Reshaping a nanobody against a cyanobacterial STAS domain

The target is a STAS domain-containing protein from Cyanophyceae, possibly just one domain of it: MNILLRPQRNLDIKGASLLQQKILNLMPIPEHSVWVIDLIEVNTIDHFGLTALVAIRKVARQHQCRLFLLNMKPSVRSMLEITELDLEFDEIDSLEYAFDAKIHLVLC

The starting binder is a 115-residue nanobody: QVQLQESGGGLVQPGGSLRLSCAASGSILSINSMGWYRQPPGKQREWVATIFNNGRLLYADSVKGRFAISRDNAKNTVYLQMNDLKPEDTAVYYCNADTPDRRSWGQGTQVTVSS

Here is the predicted structure of the unmutated complex.
Amino acid sequence: MNILLRPQRNLDIKGASLLQQKILNLMPIPEHSVWVIDLIEVNTIDHFGLTALVAIRKVARQHQCRLFLLNMKPSVRSMLEITELDLEFDEIDSLEYAFDAKIHLVLC
Amino acid sequence: QVQLQESGGGLVQPGGSLRLSCAASGSILSINSMGWYRQPPGKQREWVATIFNNGRLLYADSVKGRFAISRDNAKNTVYLQMNDLKPEDTAVYYCNADTPDRRSWGQGTQVTVSS
């Protein structure tokens, strides 16, 4: 199963909370699923957003799923680099041909 | 607790092929997936391919159709067959194994695609 999660606001305390709540509402997700967080509408991320991403990655890994980030803007990438989290997350360039199954879009 | 050993890197001409190997040892029963990453010169490490323990395969768009990941369960070894190699495939290639609580990495193997 492939799930695309698109936060519709910056990943501050409110945006992070909405993203985590949406994931909880989708559980259980099948093992060996792919989770993609589409950051196309995210212009900034603070420590609440970073903590949420780390927690979401841990949950995905505990369920034998893979987490990818997509459409990361330079401001968000810089925050990951400054906090040394850039190597903890996998980024993909596009959804085209990356996966063998239909993608389920979820707006957050 | 998982040890990974890569091999198979080298110098190859554009259009050529290489096969990378990654042997896993230690607490291998806890592995959920194994995969390949690469770090091009002056760039950040990027994901290349993943094989789940159920055999599901994932590829980055830049390598799909040219690279193939596979696994030999008897040898606990994952392979990356790289065909139609391009100068932009030049990188240090790292093997990875994911468990529920951590990521494990190999030491890396250099792949250089140049005339």

Residues are numbered sequentially along each chain, without an antibody numbering scheme. Every structure and outcome here is a prediction, and nothing has been measured.

The nanobody uses both its loops and its framework. Its CDR2 lies against target H32, while binder W47 and L58 cover a hydrophobic patch formed by target V34, F68, I92 and F99. From CDR3, D98 pairs with target R66 and R103 with target D90. Each mutant is compared with the parent sequence, the best design up to that point.

Mutant 1. Here N53S with N54D sharply lowers predicted binding. In CDR2, N53 hydrogen-bonds to target H32 and Q64, whereas serine only grazes H32. D54 still rests against that histidine but loses the hydrogen bond N54 makes. The thinner polar network may contribute, though this pair cannot show which substitution matters.

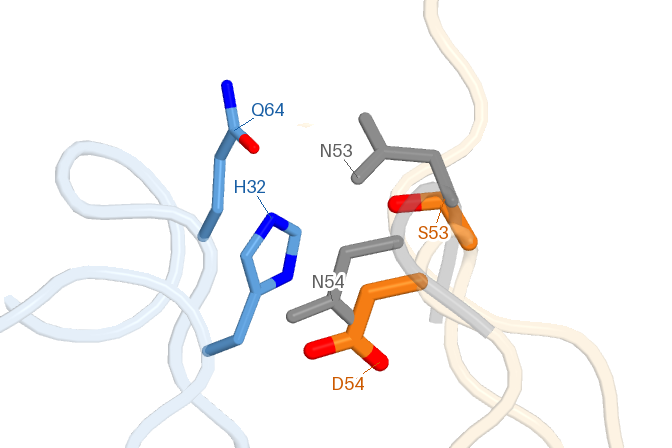
N53S and N54D beside target H32 and Q64, with old side chains gray, new ones orange and target residues blue. Each close-up shows one of several predicted models, with close polar atoms joined by dashes; some don't hold up in repeat predictions, and the text doesn't count them.

Mutant 2. With L58I, the binder is predicted to grip the target better. Both side chains at this CDR2 position sit on target V34, F68 and F99, so isoleucine's different branching may simply fit the patch more snugly. Elsewhere, binder D61 gains a hydrogen bond to the backbone of target E96, and binder R45 leaves target L87. L58I joins the parent sequence.

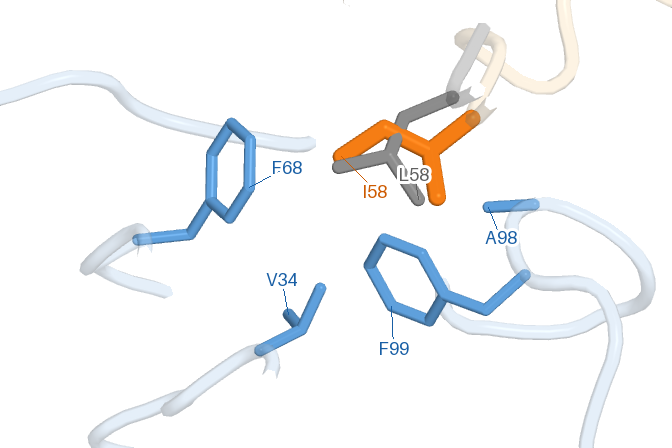
L58I with target V34, F68, A98 and F99.

Mutant 3. The computed outcome for N53S alone is a wash, and the parent sequence stays. Serine keeps the hydrogen bond to target Q64 and gives up the one to H32, which appears dispensable. That points to N54D, or the combination, as the trouble in mutant 1.

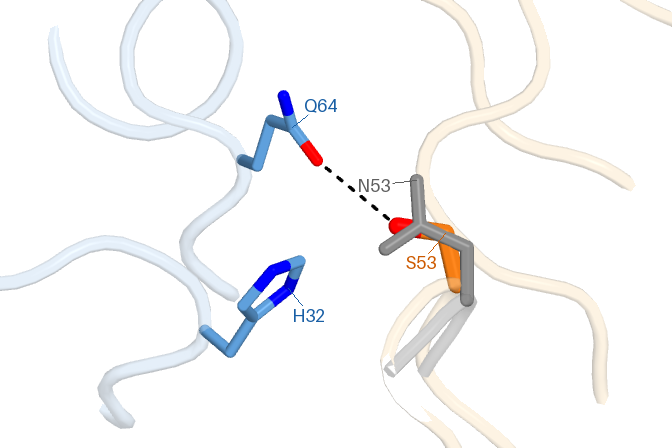
N53S with target H32 and Q64.

Mutant 4. The pair N32Y and F52L underperforms the parent sequence in the model. In CDR1, tyrosine lies against target R61 and Q64 but lacks asparagine's hydrogen bond to the R61 backbone. In CDR2, leucine still touches target H32 and R66, without phenylalanine's flat ring. Either could be costly, and binder S33 and N54 also lose hydrogen bonds.

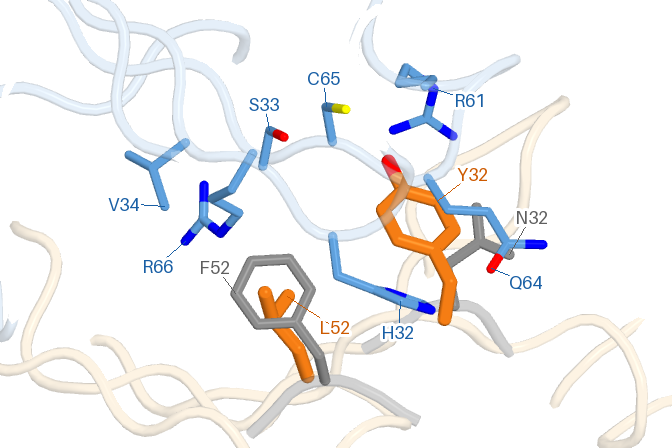
F52L and N32Y among target H32, R61, Q64 and R66.

Mutant 5. Applying S33D and P100A yields a binder predicted to be tighter. In CDR1, serine's hydrogen bond to target R66 becomes a salt bridge, a natural match for arginine's positive charge. In CDR3, proline only brushes target R61, and alanine brushes R61 and Q62. The salt bridge is the more obvious explanation, but neither substitution is tested alone. Both carry forward.

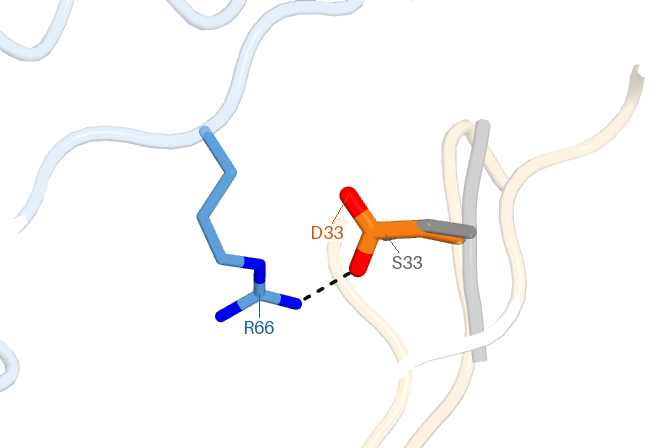
S33D with target R66.

Mutant 6. In predicted binding, L57Y is a step backward. This CDR2 leucine makes only glancing contact with target D100, and tyrosine finds no lasting partner. So small a change in contacts does not explain the loss.

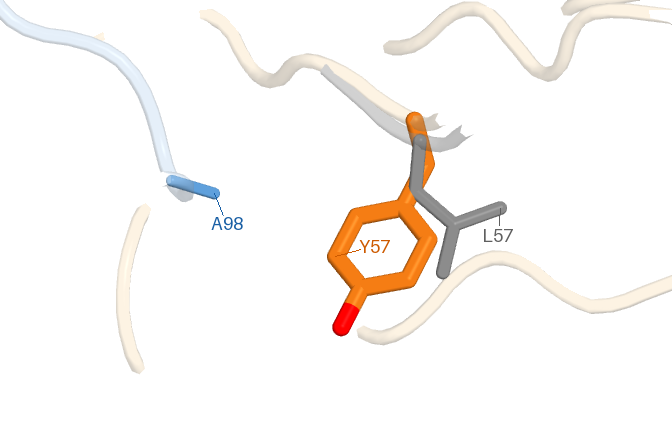
L57Y with target A98.

Mutant 7. Here R56Q lowers computed binding. The CDR2 arginine forms a salt bridge with target D100 and hydrogen bonds to target N2 and the H32 backbone. Glutamine, shorter and neutral, keeps only the backbone bond, suggesting that reach and positive charge both count.

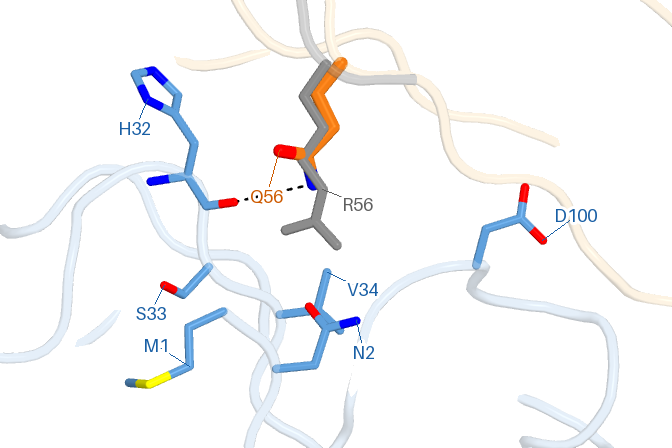
R56Q with target N2, H32 and D100.

Mutant 8. With N32F, the modelled grip is worse. Asparagine bonds to the backbone of target R61 and rests against Q64, while phenylalanine holds no consistent contact. Both aromatics tried here lose that hydrogen bond, so a compact polar side chain seems the better fit.

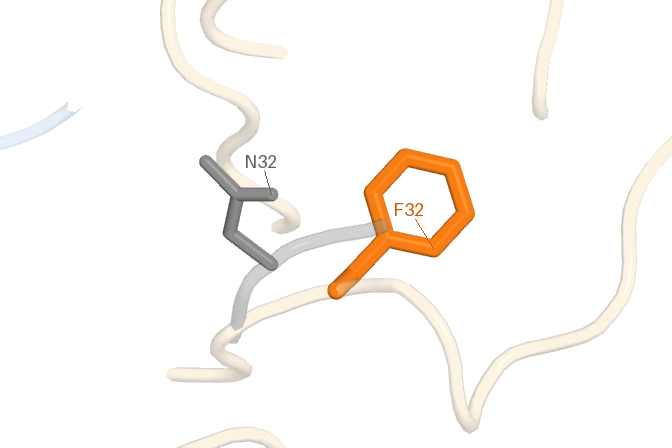
N32F, with the old binder laid onto the new pose and no target residue close enough to draw.

Mutant 9. The predicted result for D101R is a draw, so it is not kept. This CDR3 aspartate only skims target R61, and the arginine bonds to R61 through its own backbone. The side chain seems little involved, which could explain why reversing its charge is tolerated.

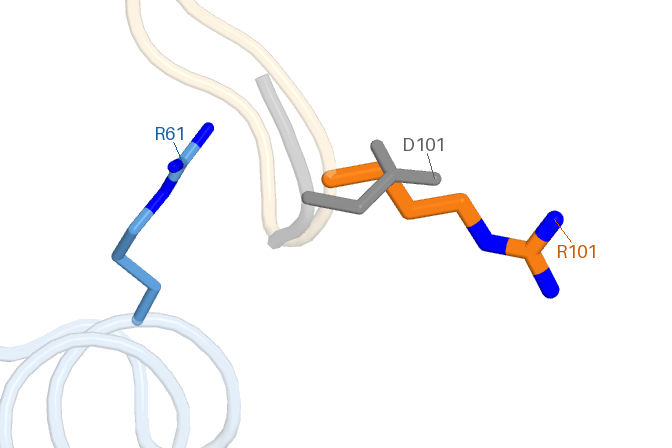
D101R with target R61.

Mutant 10. R102N matches the parent sequence in the prediction and is set aside. Again, a faint CDR3 contact with target R61 becomes a hydrogen bond from the binder's backbone, with no evident need for a particular side chain.

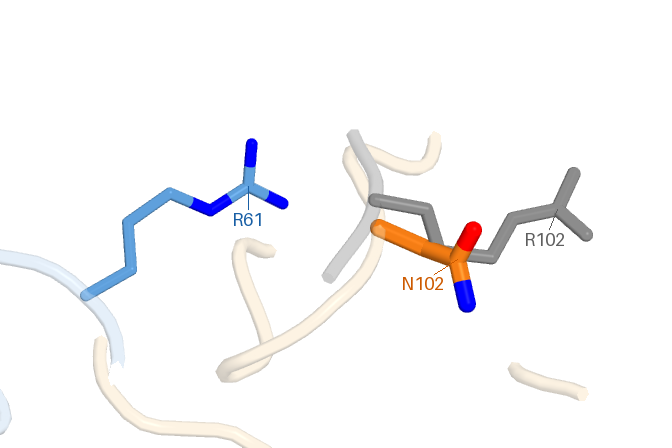
R102N with target R61.

Mutant 11. D98E yields a tighter binder in the model. The CDR3 aspartate pairs with target R66, while glutamate, one carbon longer, pairs with target R61. Since binder D33 already engages R66, giving each arginine its own acidic partner may be the benefit. Binder T50 also gains a hydrogen bond to R66 as N96 loses one, and binder A100 gains a backbone bond to R61. D98E enters the parent sequence.

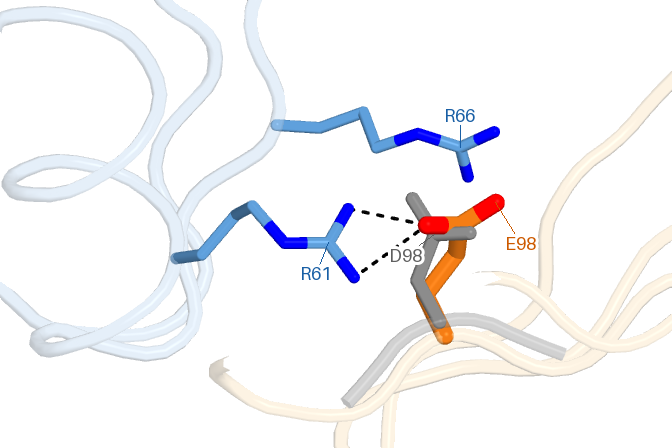
D98E with target R61 and R66.

Mutant 12. In computed binding, T50S is neither a gain nor a loss, and threonine stays. Either hydroxyl at this CDR2 position hydrogen-bonds to target R66, so threonine's extra methyl appears to add little.

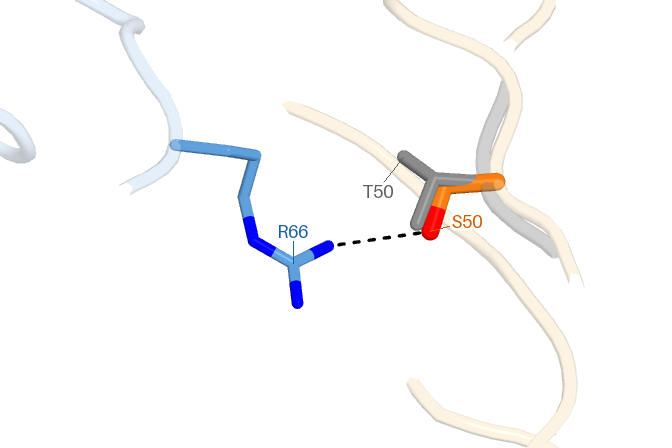
T50S with target R66.

Mutant 13. Here N54T with R56Y greatly lowers predicted binding. Threonine stays against target H32 without asparagine's hydrogen bond. Tyrosine keeps a bond to target N2 and touches target A101, but loses both the D100 salt bridge and the H32 backbone bond. This fits the cost of removing the arginine in mutant 7, although the two substitutions' shares are unknown.

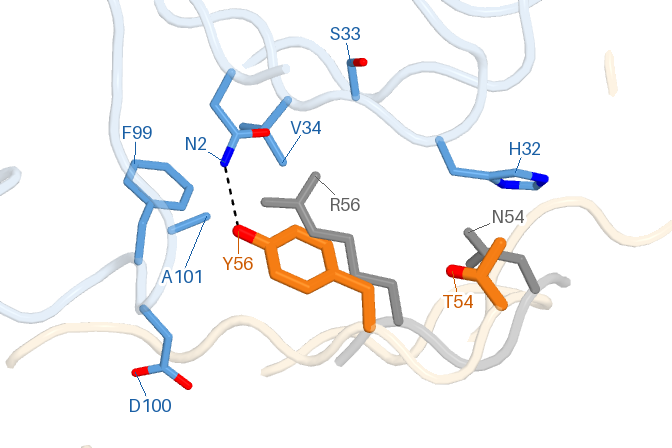
R56Y and N54T with target N2, H32, D100 and A101.

Mutant 14. With T99Y, the expected grip is about the same, and the parent sequence stands. This CDR3 position bonds to target R61 through its backbone, which tyrosine does equally well. Binder N54 loses its hydrogen bond to target H32 at no clear cost, so that bond alone probably does not explain mutants 1 and 13.

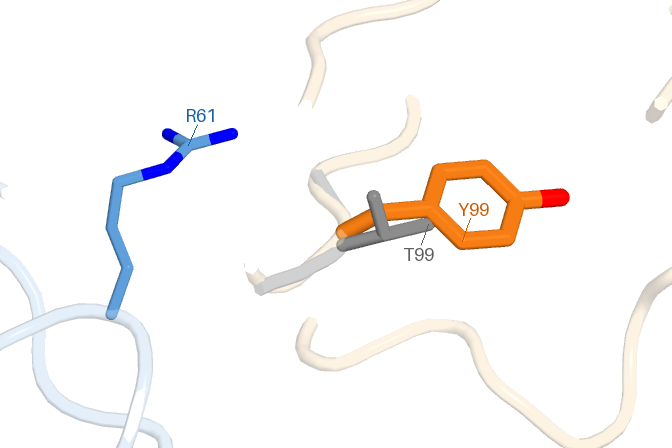
T99Y with target R61.

Mutant 15. The modelled outcome for F52Q with R102E is a loss. Glutamine stays against target H32 but gives up phenylalanine's packing on R66, while E102 keeps the backbone bond to target R61. Binder I58 also slips off target F99. Position 102 tolerates asparagine, so the missing ring is the likelier cause, though glutamate's charge is not tested alone.

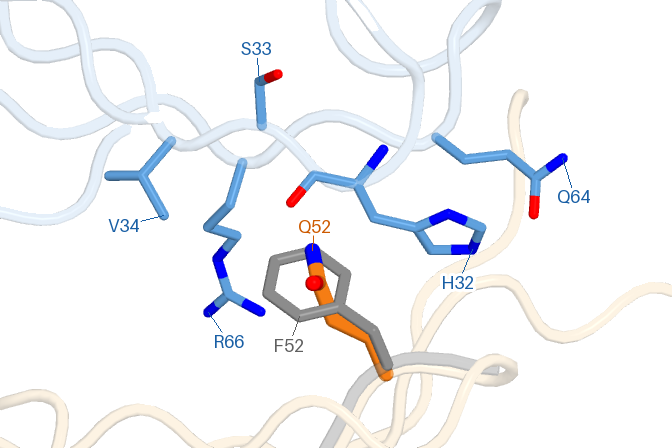
F52Q with target H32, Q64 and R66.

Mutant 16. R103D falls far below the parent sequence in predicted binding. This CDR3 arginine sits near target R57, R61 and R66, all positive like itself, yet forms a salt bridge with target D90 and bonds to the backbone of target L87. Aspartate gains a salt bridge with R61 but loses both anchors, and binder T50, N54 and Y59 lose hydrogen bonds too. Arginine's specific partners apparently outweigh the nearby repulsion.

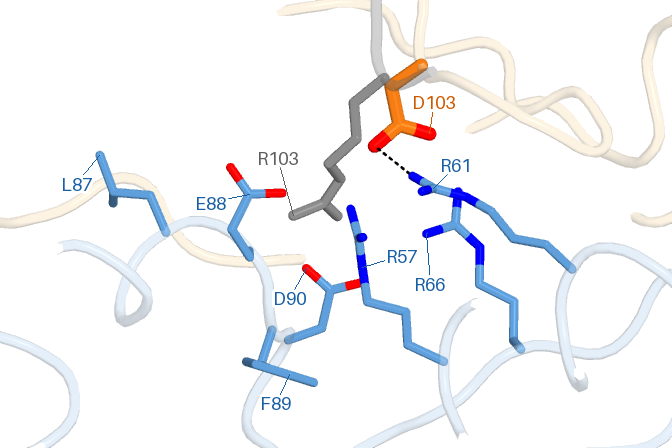
R103D with target R57, R61, R66, L87 and D90.

The best design overall is mutant 11, which carries S33D, L58I, D98E and P100A. It has a confidently modelled interface and is predicted to bind far better than the start: QVQLQESGGGLVQPGGSLRLSCAASGSILSINDMGWYRQPPGKQREWVATIFNNGRLIYADSVKGRFAISRDNAKNTVYLQMNDLKPEDTAVYYCNAETADRRSWGQGTQVTVSS

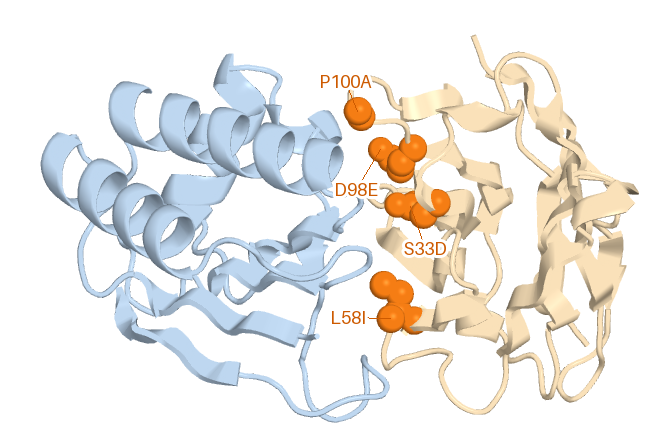
The final complex, with the target pale blue, the binder pale orange and side chains that differ from the start as orange spheres.

For this target, the predictions favor acidic partners for two arginines, with binder D33 on target R66 and binder E98 on target R61. They favor long, positive side chains at binder 56 and 103, reaching target D100 and D90. The target's hydrophobic patch suits isoleucine at binder 58, alongside W47, while binder Y37 bonds to target R66 and D90. Asparagine is preferred at binder 32 and a hydroxyl serves at 50. F52 and N54, both against target H32, look worth keeping, though they are only replaced in paired substitutions.

Binder 53, 99, 101 and 102 each tolerate the single substitution tried. The predictions argue against aromatics at binder 32, tyrosine at 57, and replacing binder R56 or R103, even where nearby positive charges make an acid look attractive.